Biochemist: The target is the S23 ribosomal protein from the Bacteroidota/Chlorobiota group, and the site is a helical face with its neighbouring loops and the N-terminal tail. The binder is a nanobody, numbered sequentially rather than by an antibody scheme.

Target sequence: MSESKKIGNITFEDLEVYKLTLAFTIKIFDLLNEKQFEREFSFKDQLKRATLSISNNIAEGFERETDKEYIRFLYFSKGSAGEVRNILNILKETNYINEDKWLL

Starting nanobody: EVQLVESGGGVVQPGGSLRLSCAASGSVSRNSVMAWYRQAPGKQRELVALIMQDWVLASADSVKGRFTISRVNAKDTVYLQMNSLRPEDTALYYCYMFQRLGGVFREYWGQGTLVTVSS

A model of the two together, with the target as the first chain:
């Protein structure tokens, strides 16, 4: 038997999806502080921007007035996550990282 | 209104497998997020895995490589495939859903299904 709860007066910071993407962003920023990225400015910039877009799109979608726009921005966030996954795949294949632990 | 019905819990030996199911019925939005949480005796409820449509957003570090969340588009059913089970996986497993419908955010919890991994 399911129980439902209307969630009033919430902010996007309260969303589980936002919290998870924020935690992931922190892990990526910690990764980019490692020595192998010291001189890899282009990779760091691209990965930081793509990673930030994940949570930015969730936050923007939350602030949108319609359910249709909310879901649209969730899918923009998914697209940014795919970009991040591709960059991480490349970093693994070029030996900048050696494990799959960076999955979102 | 949405109703969540879990099934698939039971007693299993260490190293065994179980597959949990959660069927969501009612007004389920395309923006819905579904998840499995678990609560072991004396512990806080913790997120196990979370999925939006076909996008797996997260899984707990303690279950990575062993548990897989998946979702069936046509039926709004979410699964948790649990492999290589350990005694510490013993818990009440809850289905969870979060969605925005008509401008209103709602969360839904199932009643839970018990998983016991006996040593």
């Amino acid at each position: 038997m399911s129980e439902s709860k209307k969630i009033g007066n919430i902010t996007f910071e309260d969303l589980e999806v936002y919290k998870l993407t924020l935690a992931f962003t922190i892990k990526i920023f910690d990764l980019l502080n490692e020595k192998q990225f010291e001189r890899e400015f282009s990779f760091k910039d691209q990965l930081k921007r793509a990673t930030l877009s994940i949570s930015n799109n969730i936050a923007e979608g939350f602030e949108r007035e319609t359910d249709k726009e909310y879901i649209r921005f969730l899918y923009f966030s998914k697209g940014s996550a795919g970009e991040v996954r591709n960059i991480l795949n490349i970093l693994k294949e070029t030996n900048y990282i050696n494990e799959d632990k960076w999955l979102l | 209104e949405v109703q969540l019905v879990e099934s698939g819990g039971g007693v299993v030996q260490p190293g065994g497998s179980l597959r949990l199911s959660c069927a969501a019925s009612g007004s389920v939005s395309r923006n819905s997020v579904m998840a499995w949480y678990r609560q072991a005796p004396g512990k806080q409820r913790e997120l196990v895995a979370l999925i939006m449509q076909d996008w797996v957003l997260a899984s707990a570090d303690s279950v990575k490589g062993r548990f897989t969340i998946s979702r069936v588009n046509a039926k709004d059913t979410v699964y948790l495939q649990m492999n290589s089970l350990r005694p510490e996986d013993t818990a009440l497993y809850y289905c969870y859903m979060f969605q925005r419908l008509g401008g209103v955010f709602r969360e839904y919890w199932g009643q839970g299904t018990l998983v016991t991994v006996s040593s």

How do they meet?

Structural biologist: Nothing here is measured experimentally; structures and binding effects alike are computed predictions. The nanobody's CDR1 and CDR2 lie against the helices, while CDR3 reaches the target loop around Arg64 and runs alongside the tail.

Biochemist: What does p.Arg100Leu + p.Phe105Met do in the nanobody's CDR3?

Structural biologist: It is predicted to impair binding severely. Arg100 forms a salt bridge with target Asp67 and hydrogen-bonds to the backbone of target Phe62, Arg64 and Glu65, which a leucine side chain cannot do. Phe105 nestles among target Ile10, Leu15, Phe62 and Tyr70. The variant has no reliable placement, so its new contacts are unknown.

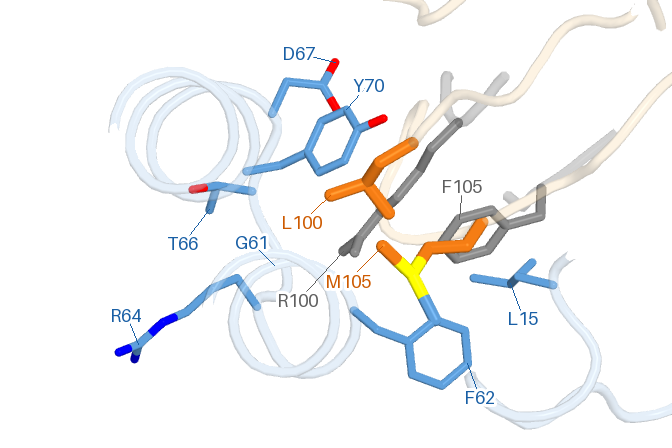
The p.Arg100Leu + p.Phe105Met substitutions, with old side chains gray, new ones orange, and target residues including Phe62, Asp67 and Tyr70 blue. In every panel, a dashed line is a polar contact in that particular model; a bond that most other predictions lack is treated as absent in the text.

Biochemist: And p.Trp55Phe + p.Leu101Ser?

Structural biologist: Predicted affinity is much lower, with no trustworthy pose. Trp55 in CDR2 spans target Ser77, Lys78, Ala81 and Leu104, a surface a smaller ring may cover poorly. Leu101 in CDR3 only grazes target Asp67, though its replacement could also matter.

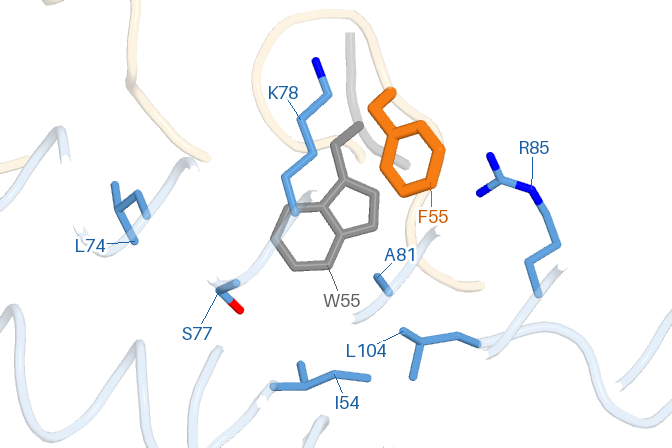
The p.Trp55Phe substitution near target Ser77, Lys78 and Ala81.

Biochemist: How about p.Asn31Tyr + p.Met52Ile + p.Phe105Met?

Structural biologist: Predicted affinity is essentially unchanged, so the starting design remains the current lead. In CDR1, Tyr31 keeps target Ile71 and trades target Tyr70 for Tyr75. In CDR2, Ile52 gives up target Leu74 and Tyr75. Met105 retains only target Ile10 and Phe62, losing a backbone hydrogen bond to target Ile7. Gains, including binder Tyr96 against target Glu16, may offset these losses.

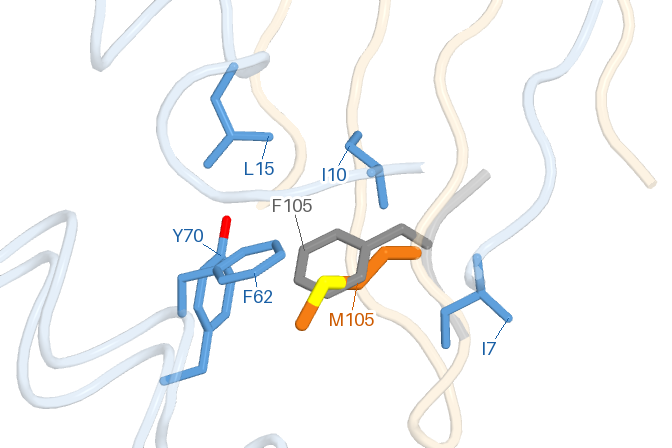
The p.Phe105Met substitution among target Ile7, Ile10 and Phe62.

Biochemist: What happens with p.Arg100Ala + p.Leu101Arg?

Structural biologist: It underperforms badly in silico and cannot be placed with confidence. Alanine removes the group that links Arg100 to target Asp67 and the nearby backbone. An arginine one position along apparently cannot compensate, suggesting that the location of the charge matters.

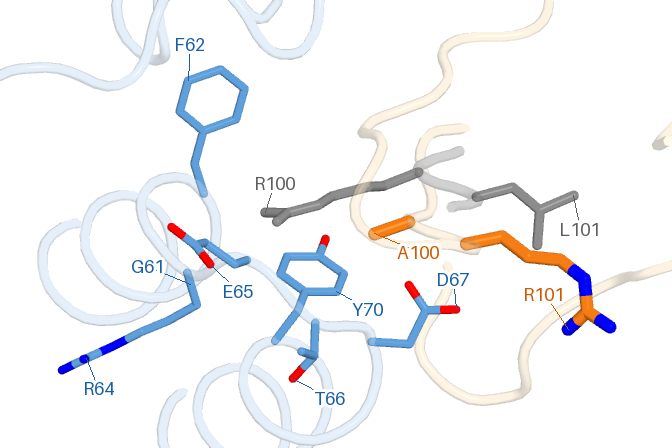
The p.Arg100Ala + p.Leu101Arg substitutions beside target Arg64, Glu65 and Asp67.

Biochemist: What about p.Val33Met + p.Phe98Tyr?

Structural biologist: This pair is predicted to improve binding and becomes the current lead. Met33 in CDR1 keeps valine's contact with target Val17 and also reaches target Leu74. Tyr98 in CDR3 stays against target Leu15 but leaves Ile7. The longer methionine plausibly fills hydrophobic space between helices, although neither substitution is tested alone.

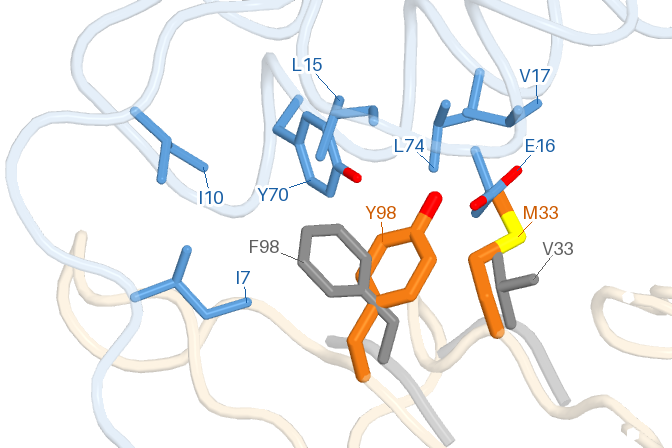
The p.Val33Met + p.Phe98Tyr substitutions with target Leu15, Val17 and Leu74.

Biochemist: On that background, what does p.Asp54Asn + p.Leu101Pro do?

Structural biologist: It is expected to reduce affinity sharply. Asp54 in CDR2 pairs with target Lys78, and neutral asparagine cannot keep that salt bridge. Proline might also distort CDR3. Without a dependable pose, both explanations remain inferences.

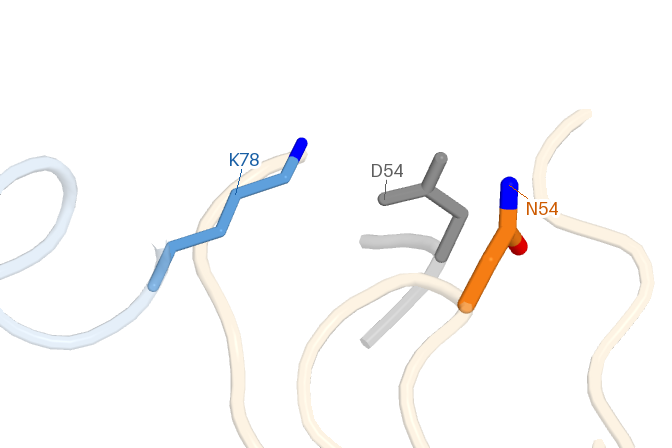
The p.Asp54Asn substitution beside target Lys78.

Biochemist: And p.Trp55Leu + p.Leu57Phe + p.Phe105Met?

Structural biologist: Predicted affinity is far lower, and the pose is unresolved. Binder positions 55 and 105 lose aromatic rings that cover separate target patches, around Ala81 and Phe62, while position 57 in CDR2 gains bulk beside target Val17. Met105 is tolerated in an earlier combination, so it may not explain this alone.

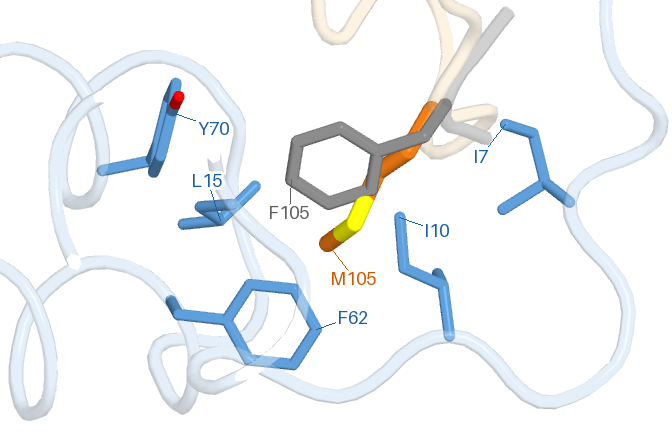
The p.Phe105Met substitution near target Leu15, Phe62 and Tyr70.

Biochemist: How does p.Phe105Ile + p.Tyr108Phe fare?

Structural biologist: It underperforms by a wide margin in silico. Ile105 touches target Ile10 and Phe62 but loses Ile7, Leu15 and Tyr70, including the backbone bond to Ile7. Further along CDR3, Phe108 lacks tyrosine's steady contact with target Ser4. Together they probably loosen the hold on the tail.

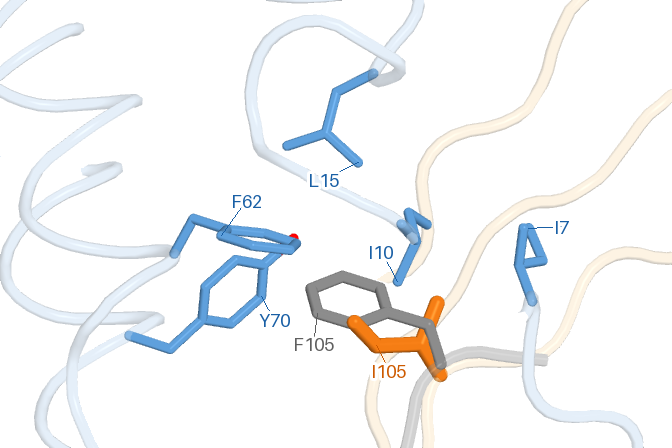
The p.Phe105Ile substitution among target Ile7, Ile10 and Phe62.

Biochemist: What of p.Asn31Met + p.Gln53Met + p.Phe105Val?

Structural biologist: It is predicted to impair binding. Met31 preserves asparagine's contacts, and Met53 in CDR2 settles against target Leu74 and Tyr75, but binder Met33 and Met52 respectively lose those same partners. Val105 keeps the backbone bond yet packs only against target Ile10, so it seems too small for this hydrophobic cluster.

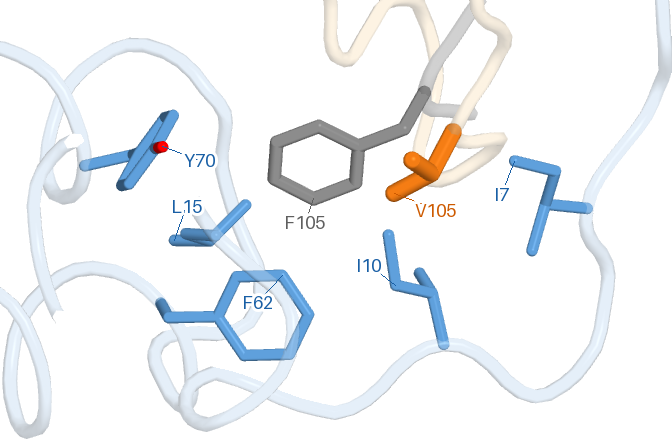
The p.Phe105Val substitution with target Ile7, Ile10 and Leu15.

Biochemist: And p.Gly103Glu + p.Tyr108Ile?

Structural biologist: Predicted affinity is much lower, with no convincing arrangement of the complex. The backbone of Gly103 in CDR3 hydrogen-bonds to target Asp67. Glutamate could strain that turn and repel the aspartate, while Ile108 removes the ring resting on target Ser4.

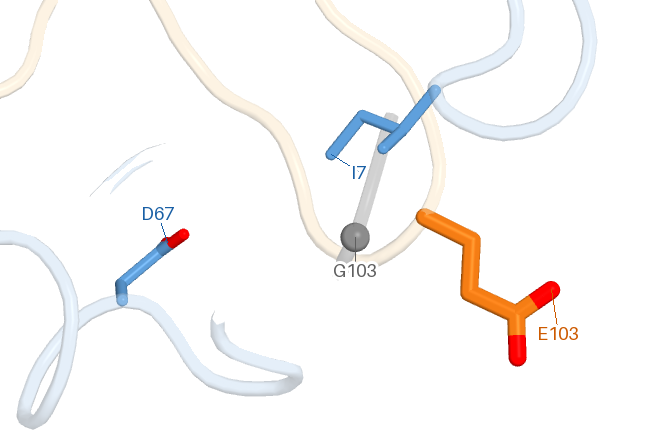
The p.Gly103Glu substitution near target Ile7 and Asp67.

Biochemist: What does p.Met52Phe + p.Ala58Met do?

Structural biologist: It is expected to enhance affinity, and both CDR2 substitutions join the current lead. Their partners stay the same: target Leu74 and Tyr75 for Phe52, and target Leu20 for Met58. Larger side chains may fit these surfaces more fully. Nearby, binder Gln53 gains packing against target Tyr75, and binder Trp55 against target Leu104.

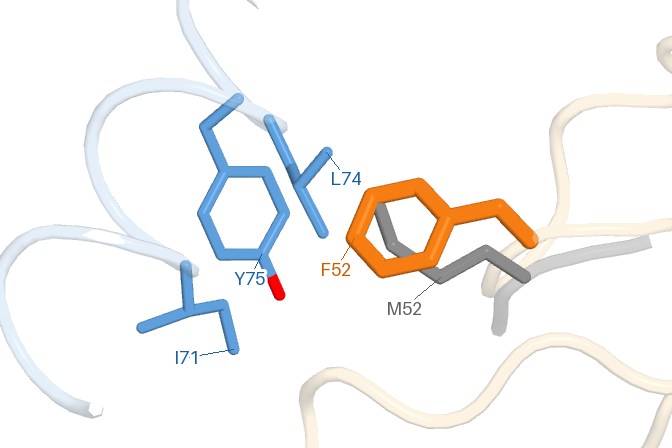
The p.Met52Phe substitution beside target Ile71, Leu74 and Tyr75.

Biochemist: How about p.Leu50Gln + p.Leu57Trp + p.Tyr108Glu?

Structural biologist: That variant underperforms in silico. Leu50 in CDR2 rests on target Leu20, which polar glutamine merely brushes. Trp57 finds no partner beyond target Val17. Glu108 adds hydrogen bonds to target Ser2, Glu3 and Ser4, but binder Leu4 loses its bond to target Ser2. The new polar contacts apparently fail to repay the losses.

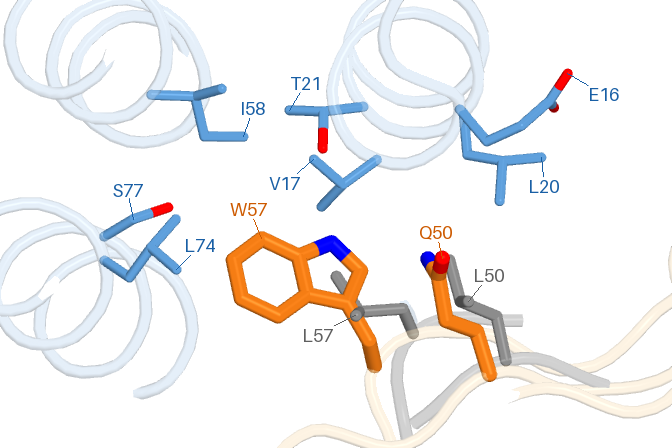
The p.Leu50Gln + p.Leu57Trp substitutions with target Glu16, Val17 and Leu20.

Biochemist: And p.Met58Phe + p.Gly103Pro?

Structural biologist: It is predicted to impair binding strongly. Phe58 still meets target Leu20, but binder Leu50 loses that contact, perhaps through crowding. Pro103 loses glycine's hydrogen bond to target Asp67, consistent with proline's restricted backbone and missing amide hydrogen.

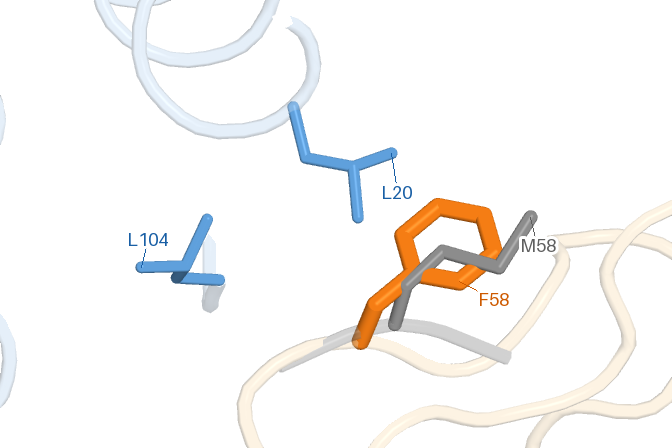
The p.Met58Phe substitution near target Leu20 and Leu104.

Biochemist: What happens with p.Phe52Trp + p.Met58Ser + p.Leu101Arg?

Structural biologist: It outperforms the current lead in silico and replaces it. Trp52 keeps target Leu74 and Tyr75 and extends to Lys78. Ser58 still touches target Leu20, and Arg101, like leucine, only skims target Asp67. Framework Trp109 gains a backbone bond to target Ser2 as framework Gln111 loses its bond to target Met1. The broader indole ring is a plausible contributor, but its effect is not isolated.

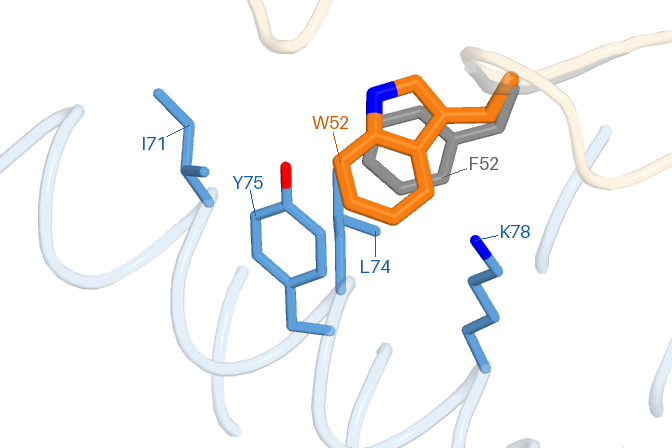
The p.Phe52Trp substitution beside target Leu74, Tyr75 and Lys78.

Biochemist: What about p.Leu57Tyr + p.Tyr108Gly?

Structural biologist: It is expected to reduce affinity greatly, and no reliable pose emerges. Tyrosine may be too bulky where Leu57 meets target Val17. Glycine removes the side chain lying against target Ser4 and may make that stretch of CDR3 too flexible.

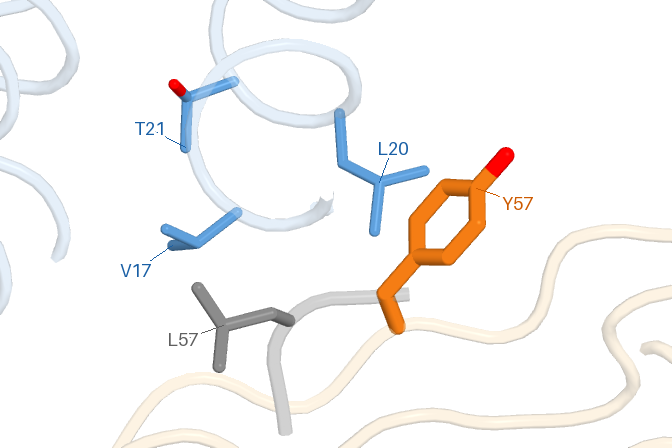
The p.Leu57Tyr substitution, laid onto the earlier design's pose, near target Val17, Leu20 and Thr21.

Biochemist: How does p.Trp52Met + p.Tyr98Leu compare?

Structural biologist: Predicted affinity is far lower. Met52 holds only target Leu74, giving up Tyr75 and Lys78. In the current lead, Tyr98 hydrogen-bonds to the backbone of target Val17; leucine lacks that hydroxyl and scarcely reaches target Leu15. Framework Tyr37 also loses its bond to target Glu16, suggesting a wider loosening.

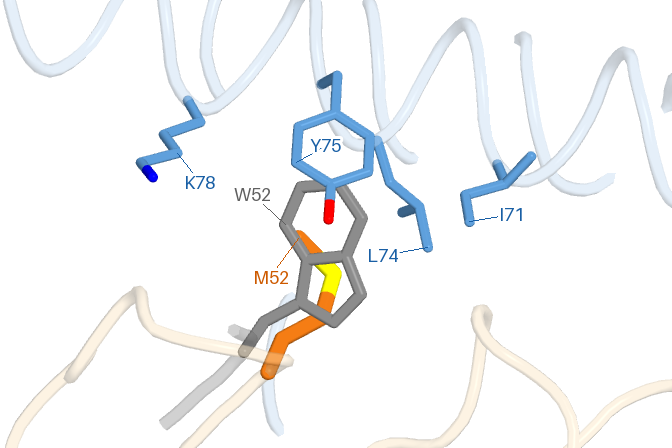
The p.Trp52Met substitution with target Leu74, Tyr75 and Lys78.

Biochemist: And p.Asp54Asn + p.Arg100Asn?

Structural biologist: It underperforms heavily in silico, leaving the pose uncertain. The substitutions remove the charged partners of target Lys78 and Asp67 together. Asparagine can form hydrogen bonds, but is probably too short to reproduce arginine's reach into the target loop.

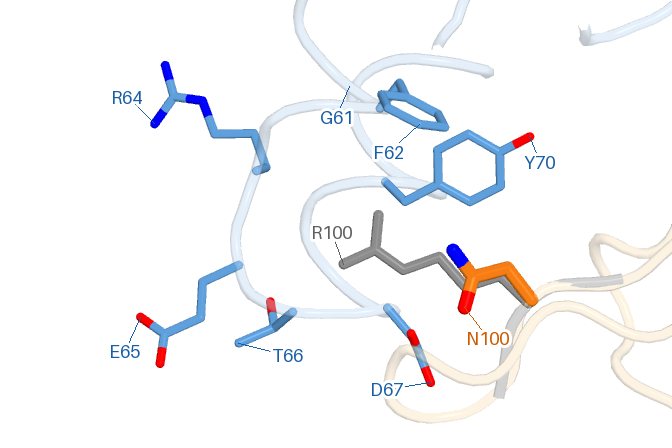
The p.Arg100Asn substitution, laid onto the earlier design's pose, near target Phe62, Glu65 and Asp67.

Biochemist: What does p.Arg100Lys + p.Phe105Leu do?

Structural biologist: Predicted affinity is lower. Lys100 keeps contact with target Tyr70 and the Phe62 backbone, but loses the salt bridge and the bonds to target Arg64 and Glu65. Charge alone seems a poor substitute for arginine's forked hydrogen-bonding group. Leu105 retains only target Ile10 and Leu15, so either substitution could be responsible.

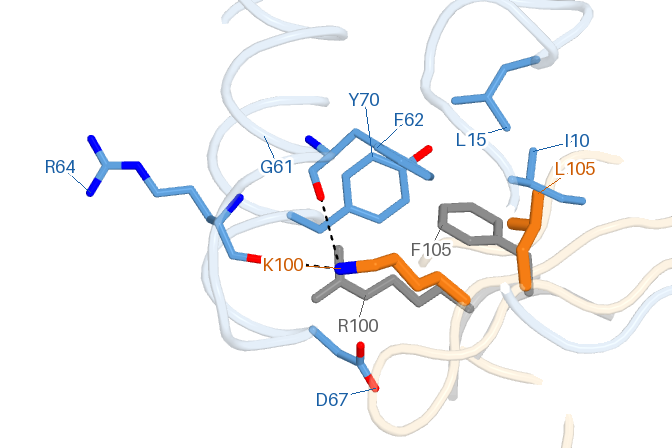
The p.Arg100Lys + p.Phe105Leu substitutions among target Ile10, Phe62, Asp67 and Tyr70.

Biochemist: And p.Trp52Ile + p.Trp55Phe?

Structural biologist: It is predicted to impair binding severely. Ile52 touches target Val17 instead of Leu74, Tyr75 and Lys78. Phe55 keeps target Lys78 but loses Ile54, Ser77 and Ala81. The smaller side chains appear unable to cover the helical face as the tryptophans do.

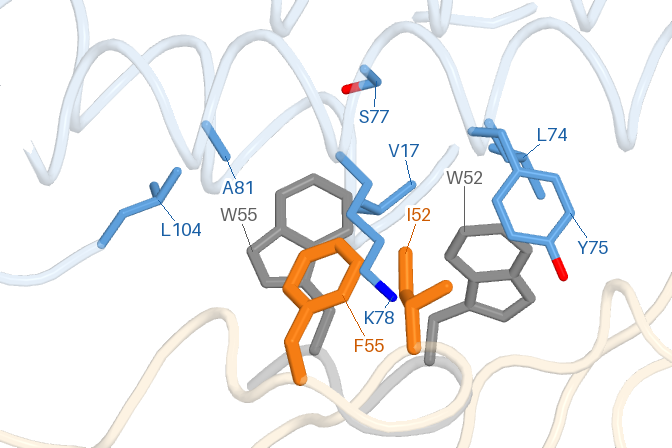
The p.Trp52Ile + p.Trp55Phe substitutions with target Val17, Leu74, Lys78 and Ala81.

Biochemist: Which design comes out best overall?

Structural biologist: The one carrying p.Val33Met + p.Met52Trp + p.Ala58Ser + p.Phe98Tyr + p.Leu101Arg. It far outperforms the starting nanobody in silico, and its interface is confidently predicted.

Its sequence: EVQLVESGGGVVQPGGSLRLSCAASGSVSRNSMMAWYRQAPGKQRELVALIWQDWVLSSADSVKGRFTISRVNAKDTVYLQMNSLRPEDTALYYCYMYQRRGGVFREYWGQGTLVTVSS

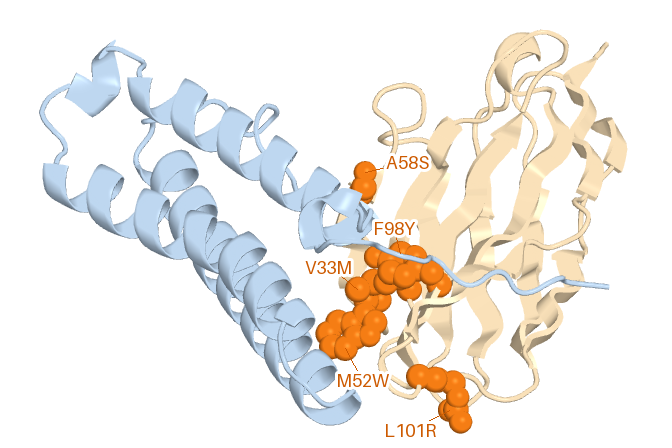
The whole final complex, with the target pale blue, the binder pale orange, and side chains that differ from the start as orange spheres.

Biochemist: So what does this target want from a binder?

Structural biologist: In CDR3, the predictions favor Arg100 for target Asp67 and the adjoining backbone, Gly103 at the turn, and Phe105 in the hydrophobic cluster around target Phe62. Tyr98 offers a hydroxyl to the backbone of target Val17, and Tyr108 lies along the tail.

On the helices, they favor broad hydrophobic coverage: Met33 bridging target Val17 and Leu74, Trp52 and Trp55 around target Lys78, and Leu50 and Leu57 against target Leu20 and Val17. Binder Asp54 supplies the lysine's countercharge. Binder positions 58 and 101 look less specific, since each changes in a variant with higher predicted affinity without gaining a partner.

The predictions generally disfavor shrinking the aromatic anchors, neutralizing the salt bridges, putting proline into CDR3, or placing a polar residue at binder position 50 or an aromatic one at 57. Because every variant combines substitutions, these preferences for individual positions remain inferences.